An arginine on one of the target's helices, offering both a charged tip and a long hydrocarbon stem, stands out at this site, where the helix runs beside a β-strand. The target is secondary thiamine-phosphate synthase enzyme from Zetaproteobacteria, possibly a single domain of it, and the binder is an 84-residue minibinder.

Target sequence: MKQFQKTLVIQCHEQGFNDFTRALKMEVHQANFDGGLLNLFTQDVGCSLSIQEKNGPGNRQKMEIMTGHQATEAHAKADLHEVDLHDHTRMAMTTPSLTIPIQNGRPVLGTWQAVCLYEHHSHAKTRHIFLHIVGN

Starting binder: GFEEDEKGKIFIRVPVPLKVDGVEKTITQKLDISEFKNSPPSFYIIERIEDKVVLFRIDYDPKKKEAKPQPFVYTEEEWNNPDN

All structures and outcomes here are computed predictions about the interface, not measurements. Each mutant is compared with the parent sequence, the best design up to that point.

## Mutant 1: position 57

The binder's Arg57 forms a salt bridge with target Glu27 and a hydrogen bond with Gln30, but lies near the like-charged Lys6. What does alanine in place of Arg57 do?

Result: The mutant ranks lower, with no reliable placement on the target. Arginine's polar bonds probably outweigh any repulsion.

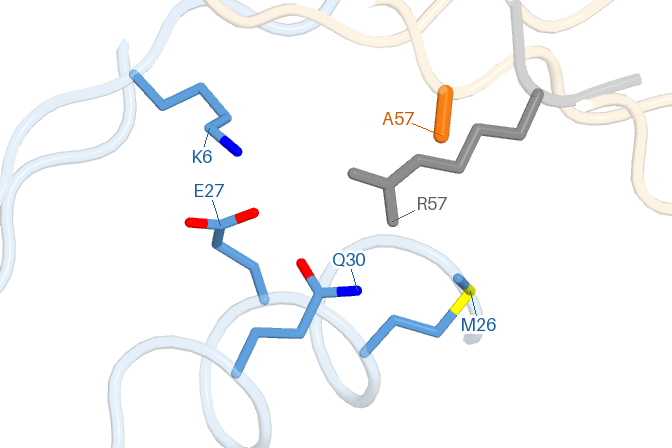
Alanine in place of Arg57 near Lys6, Glu27 and Gln30, with the old side chain gray, the new one orange and target residues blue. Here and below, any dashes link polar atoms that lie close in one sampled model; the text follows the consensus of the predictions, so the two can differ.

## Mutant 2: positions 35 and 55

Binder Glu35 grazes target Thr126, while Leu55 rests on target Met26. How do aspartate in place of Glu35 and tyrosine in place of Leu55 fare?

Result: The pair is predicted to diminish binding, and the binder's position becomes uncertain. Tyrosine's hydroxyl may suit the greasy methionine poorly, but either replacement could be responsible.

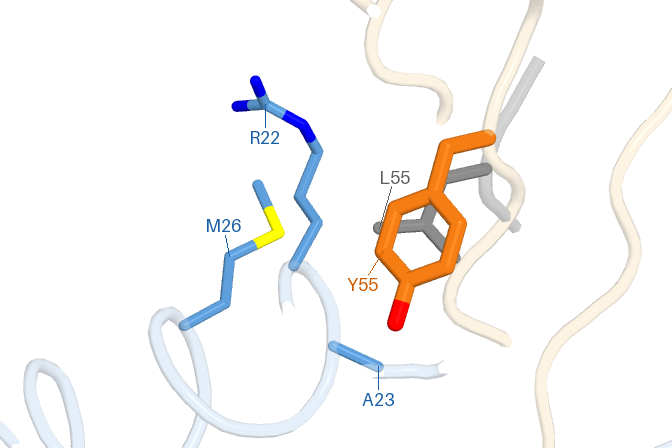
Tyrosine in place of Leu55, with target Arg22, Ala23 and Met26.

## Mutant 3: position 84

The binder's terminal Asn84 only brushes target Arg22. What follows from leucine in place of Asn84?

Result: This mutant ranks higher and becomes the parent sequence. The Leu84 backbone hydrogen-bonds to Arg22, and binder Ser42 gains backbone pairing with target Val9. Since these are main-chain bonds, leucine may act indirectly, by settling the tail.

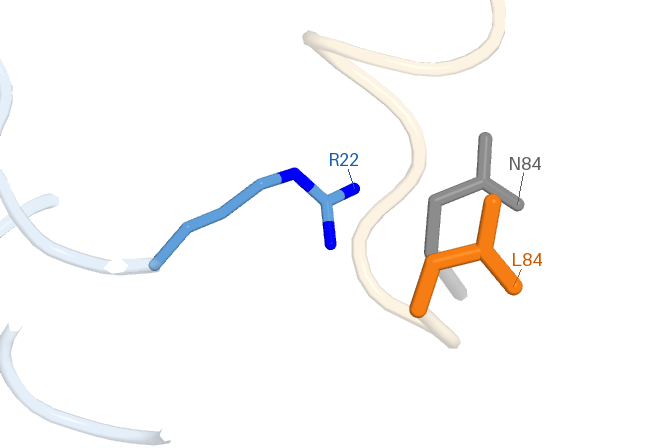
Leucine in place of Asn84, beside target Arg22.

## Mutant 4: position 35

Binder Glu35 now lies at the fringe of target His128. How does reversing its charge, with arginine in place of Glu35, turn out?

Result: The mutant is far less likely to bind, by the model, and has no dependable docked arrangement. Losing so faint a contact does not explain the drop.

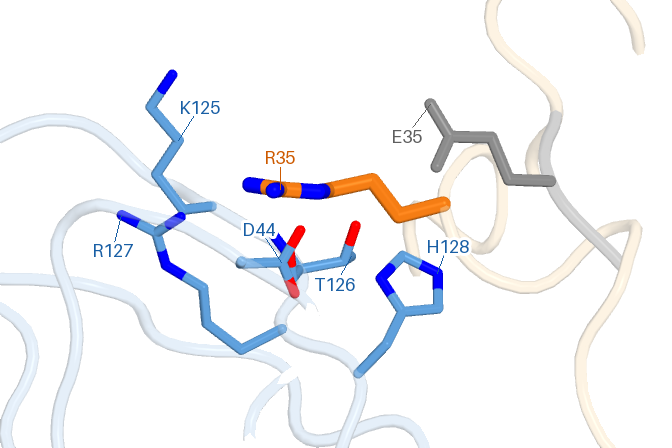
Arginine in place of Glu35, overlaid on the parent's pose near target Asp44, Thr126 and His128.

## Mutant 5: position 74

The binder's Tyr74 lies against target Arg22. What is the effect of glutamine in place of Tyr74?

Result: It is predicted to destabilize the complex. Glutamine hardly reaches Arg22, binder Glu78 and Trp79 lose their contacts with that arginine, and Leu55 leaves target Met26. The ring likely supports a whole cluster against the helix.

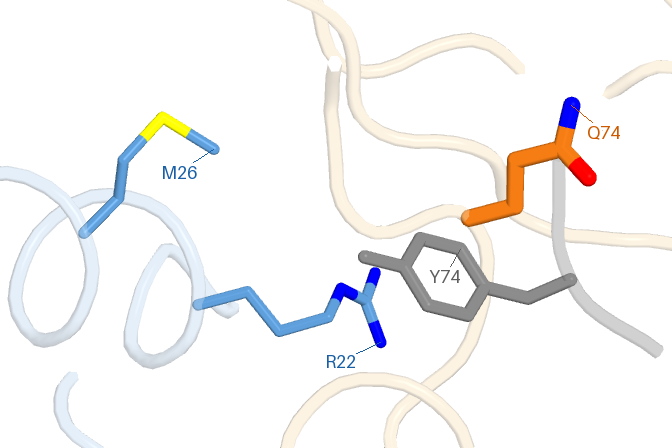
Glutamine in place of Tyr74, with target Arg22 and Met26.

## Mutant 6: positions 57 and 81

Binder Arg57 bonds to target Glu27 and Gln30, and Asn81 makes a backbone hydrogen bond to target Arg22. What about lysine in place of Arg57 with proline in place of Asn81?

Result: The mutant ranks lower. Lys57 keeps Gln30 and remains near target Lys6, but loses the salt bridge. Pro81 merely skims target Lys54, while binder Pro82 leaves target Thr111 and Leu84 loses its bond to Arg22. Either a shorter cation or a stiffer tail could be the cause.

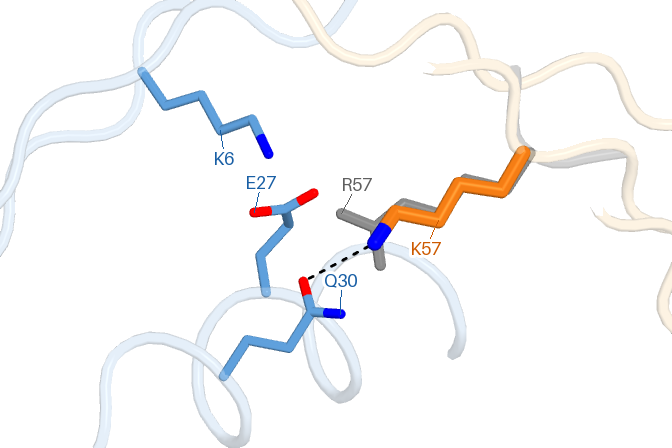
Lysine in place of Arg57, with target Lys6, Glu27 and Gln30.

## Mutant 7: positions 79 and 82

Binder Trp79 leans on target Arg22, and Pro82 on target Thr111. What comes of tyrosine in place of Trp79 and glutamine in place of Pro82?

Result: Binding is predicted to diminish, and no clear binding mode emerges. A smaller ring and a looser loop are both plausible reasons.

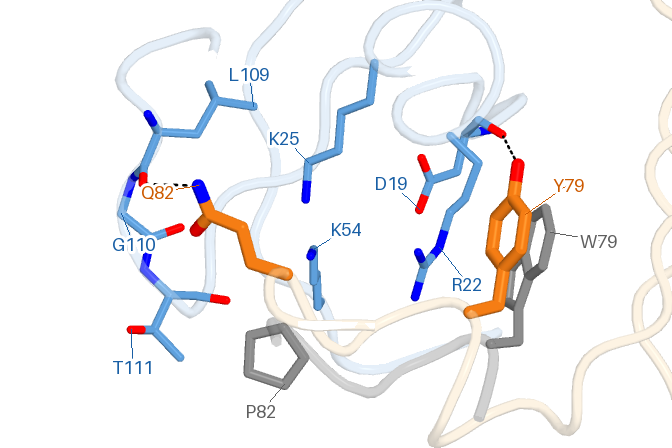
Tyrosine in place of Trp79 and glutamine in place of Pro82, near target Arg22, Lys54 and Thr111.

## Mutant 8: position 42

Binder Ser42 hydrogen-bonds to target Lys6 and pairs its backbone with Val9. Threonine in place of Ser42 adds a methyl group; does that matter?

Result: The replacement is predicted to stabilize the complex and enters the parent sequence. Thr42 keeps both bonds, packs against Lys6 and extends the pairing to target Thr7. Binder Leu55 gains target Arg22, although Glu47, Asn80 and Asn81 lose contacts. Threonine's β-branch favors strands, which probably helps align the two backbones.

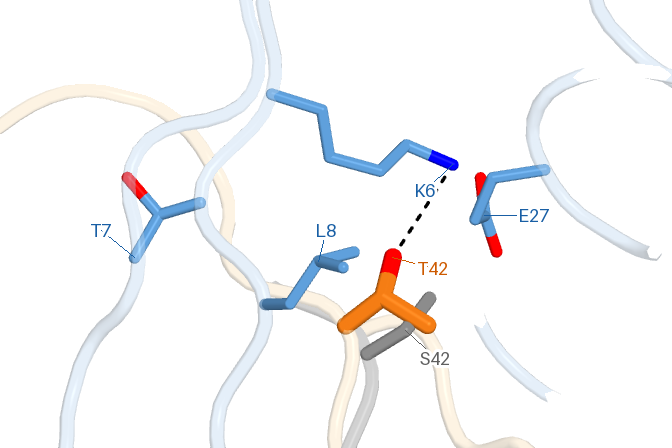
Threonine in place of Ser42, with target Lys6, Thr7 and Leu8.

## Mutant 9: positions 41 and 45

Binder Pro41 lightly touches target Thr7 and Val9, and Ile45 sits against target Gln11. How do methionine in place of Pro41 and leucine in place of Ile45 compare?

Result: The mutant ranks far lower. Met41 packs against Thr7 and Val9, and Leu45 keeps Gln11, but the binder shifts. Despite new contacts with target His128 and Arg22, binder Thr42 loses its Thr7 pairing and Lys6 packing, and Asp59 its salt bridge to Lys6. Strand alignment seems to matter more than added contact.

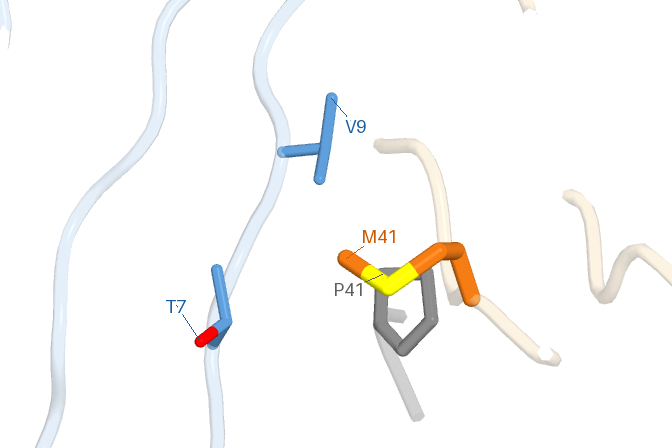
Methionine in place of Pro41, with target Thr7 and Val9.

## Mutant 10: positions 43 and 55

Binder Phe43 covers target Val9, while Leu55 contacts target Arg22 and Met26. What happens with tyrosine in place of Phe43 and asparagine in place of Leu55?

Result: The mutant is much less likely to bind, by the model, which cannot place it with confidence. Both replacements bring polar groups to nonpolar contacts, so either may be costly.

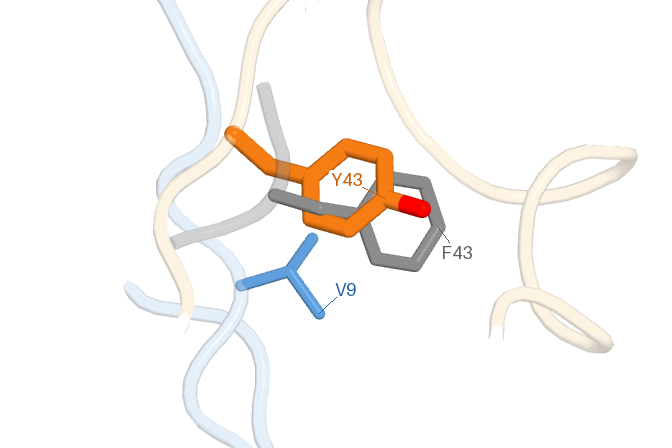
Tyrosine in place of Phe43, beside target Val9.

## Mutant 11: position 42

Binder Thr42 contacts target Lys6 and pairs with Thr7 and Val9. What does tryptophan in place of Thr42 bring?

Result: It is predicted to destabilize the complex greatly, leaving the docking unresolved. The indole removes the hydroxyl and may crowd the paired strands.

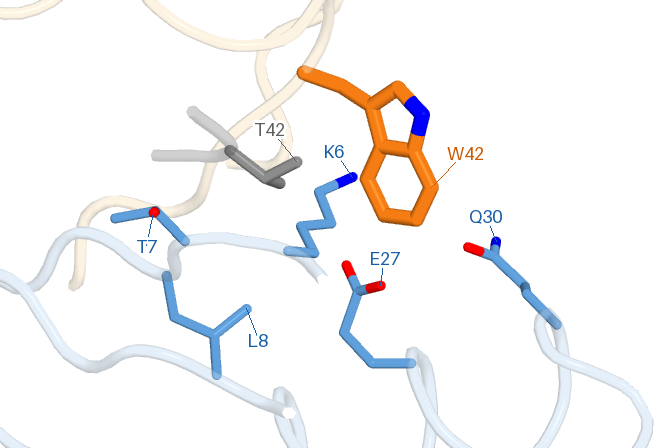
Tryptophan in place of Thr42, near target Lys6, Thr7, Leu8 and Glu27.

## Mutant 12: position 42

Tyrosine in place of Thr42 offers a hydroxyl on a ring, where the binder's threonine bonds to target Lys6. How does it do?

Result: This mutant also ranks far lower and lacks a trustworthy pose. Its hydroxyl lies much farther from the backbone, and the position appears to need a small residue.

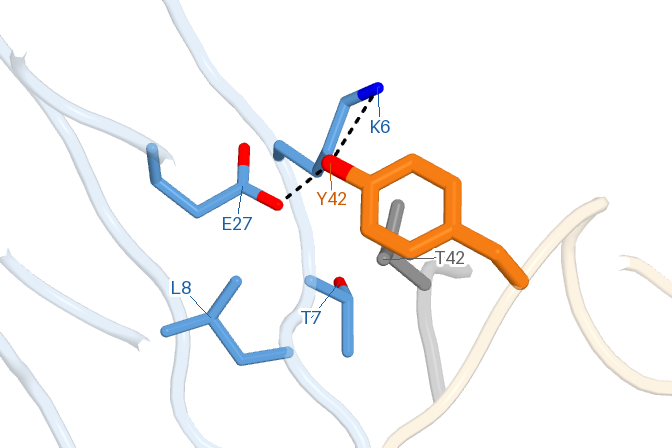
Tyrosine in place of Thr42, near target Lys6, Thr7 and Leu8.

## Mutant 13: position 44

Binder Tyr44 pairs with target Val9, packs against Ala23 and Glu27, and hydrogen-bonds to Glu27. What changes with histidine in place of Tyr44?

Result: Predicted binding diminishes sharply, and the binder finds no convincing position. The shorter, more polar histidine probably cannot span the gap from strand to helix.

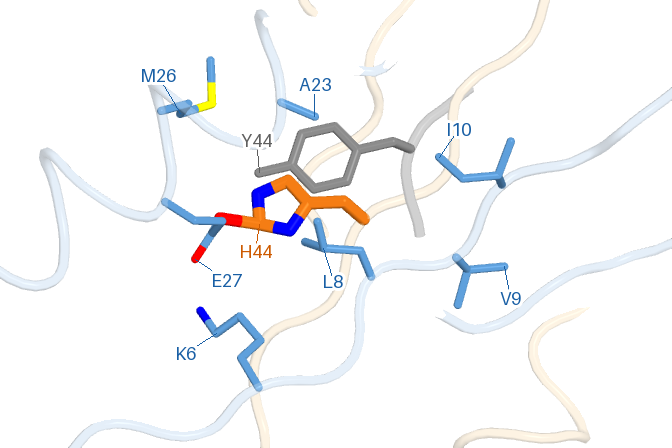
Histidine in place of Tyr44, with target Val9, Ala23 and Glu27.

## Mutant 14: positions 41 and 57

Binder Pro41 grazes target Thr7 and Val9, and Arg57 engages target Glu27 and Gln30. Where do asparagine in place of Pro41 and lysine in place of Arg57 lead?

Result: The mutant ranks far lower. Asn41 makes no lasting contact, Lys57 retains only Gln30, and binder Thr42 unpairs from Thr7 and Val9. Peripheral gains with target Thr126, His13 and Asn55 evidently fail to compensate, though neither replacement can be singled out.

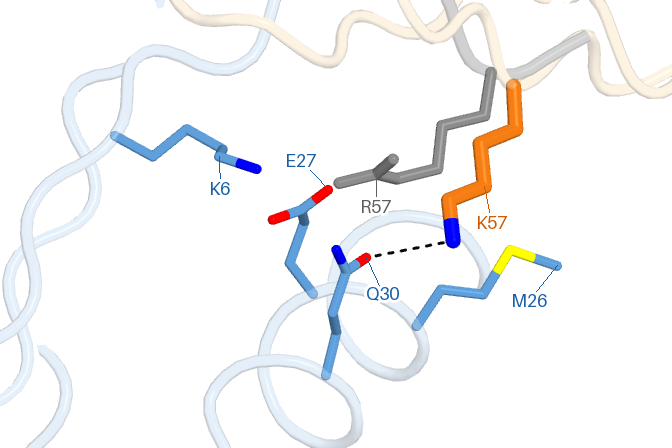
Lysine in place of Arg57, near target Lys6, Glu27 and Gln30.

## Mutant 15: position 84

Binder Leu84 now makes a backbone hydrogen bond to target Lys25. Does glutamate in place of Leu84 make a difference among these positive charges?

Result: The ranking is essentially unchanged, and leucine stays. Glu84 only brushes target Arg22, with no salt bridge, suggesting a tolerant chain end.

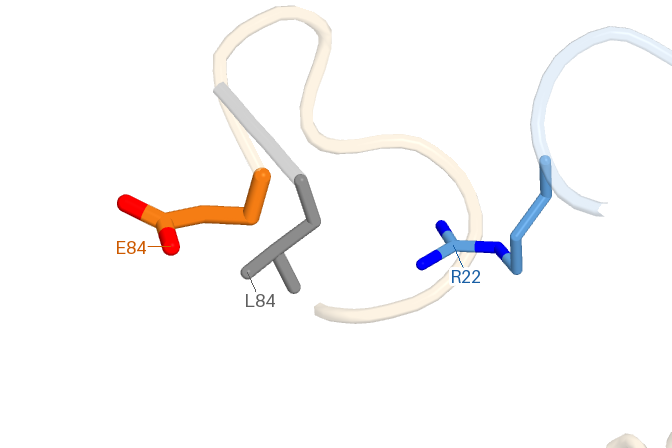
Glutamate in place of Leu84, beside target Arg22.

## Mutant 16: position 40

Binder Pro40 makes slight contact with target Lys6 and Thr7. How does leucine in place of Pro40 fare?

Result: By the model, the mutant is far less likely to bind. Leu40 has no persistent contact. Binder Glu47 regains target His13, but Thr42 loses its Thr7 pairing and Asp59 its Lys6 salt bridge. Proline's rigidity likely shapes the entry into the strand.

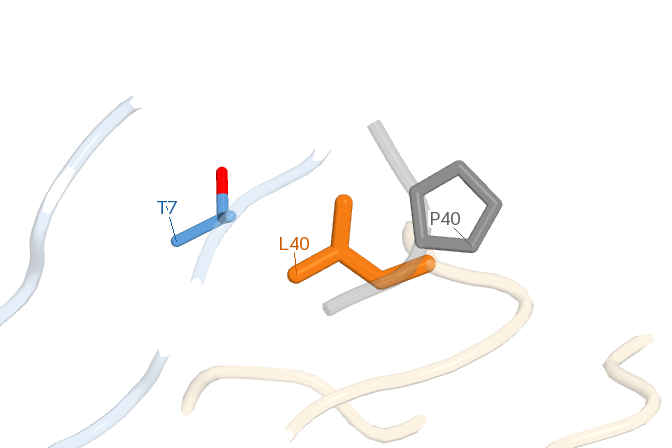
Leucine in place of Pro40, beside target Thr7.

## Mutant 17: positions 35 and 55

Binder Glu35 skims target His128, and Leu55 rests on target Arg22 and Met26. What do arginine in place of Glu35 and phenylalanine in place of Leu55 do together?

Result: The pair is predicted to boost binding, and both join the parent sequence. Arg35 forms a salt bridge with target Asp44 and both hydrogen-bonds to and packs against His128. Phe55 covers Arg22, Ala23 and Met26. Binder Phe36 gains His128 and Pro82 gains target Lys54 and Trp112, while Thr42 stops packing on Lys6.

Arg35 alone ranked far lower in an earlier parent, so its value seems to depend on context, perhaps Phe55 or Thr42. Phe55 is never tested alone.

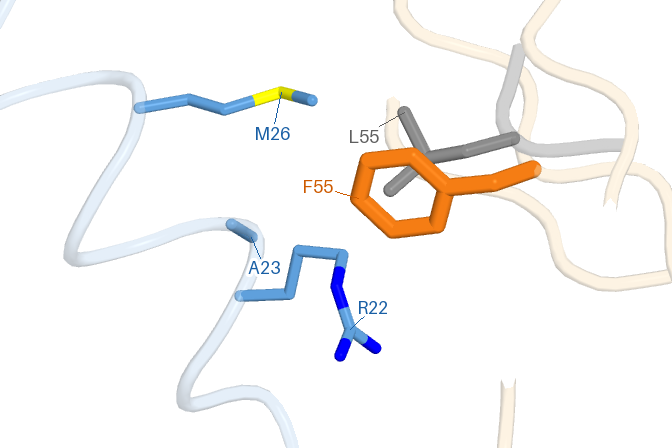
Phenylalanine in place of Leu55, with target Arg22, Ala23 and Met26.

## Mutant 18: position 43

Binder Phe43 packs against target Val9. What is the effect of another hydrophobic residue, leucine in place of Phe43?

Result: The mutant ranks far lower, with no secure placement. Hydrophobicity alone seems insufficient, and the broad ring may be needed to cover the valine.

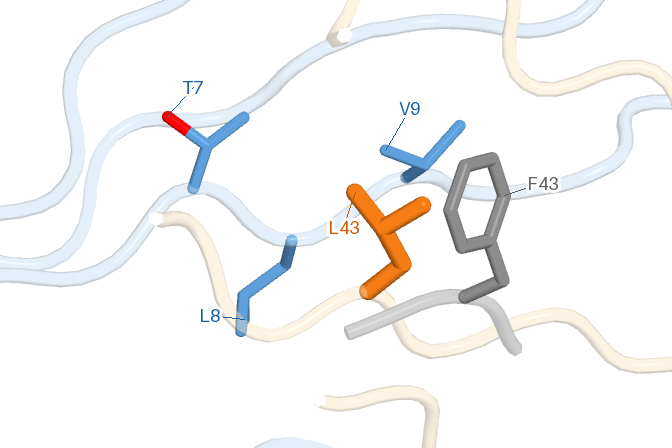
Leucine in place of Phe43, overlaid on the parent's pose near target Thr7, Leu8 and Val9.

## What the predictions favor

The best design is mutant 17, carrying Arg35, Thr42, Phe55 and Leu84. It ranks far above the start and has a confidently predicted interface.

Final binder: GFEEDEKGKIFIRVPVPLKVDGVEKTITQKLDISRFKNSPPTFYIIERIEDKVVFFRIDYDPKKKEAKPQPFVYTEEEWNNPDL

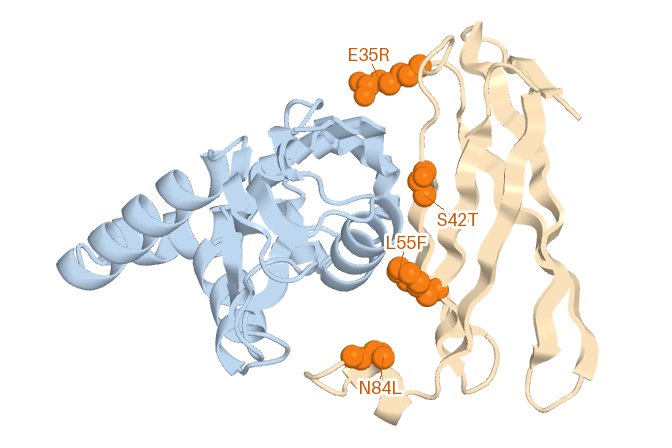
The final complex, target pale blue and binder pale orange, with side chains that differ from the start as orange spheres.

The predictions favor a binder strand paired with target Thr7, Val9 and Gln11. It does best with a small, β-branched hydroxyl residue at 42, phenylalanine at 43 over Val9, and tyrosine at 44 reaching Ala23 and Glu27. The prolines at binder positions 40 and 41 are worth keeping, although only Pro40 is tested alone.

Against the target helix, they favor aromatic binder residues around Arg22 and Met26: Phe55, Phe72, Trp79 and the apparently supporting Tyr74. Binder Arg57 and Asp59 complement target Glu27 and Lys6, while Arg35 can engage target Asp44 and His128 in a suitable background. Position 84 looks comparatively flexible.

They disfavor large rings at binder position 42, smaller side chains at 43, 44, 57 and 74, and probably polar groups at 55. Extra peripheral contacts are not expected to repay a loss of strand pairing.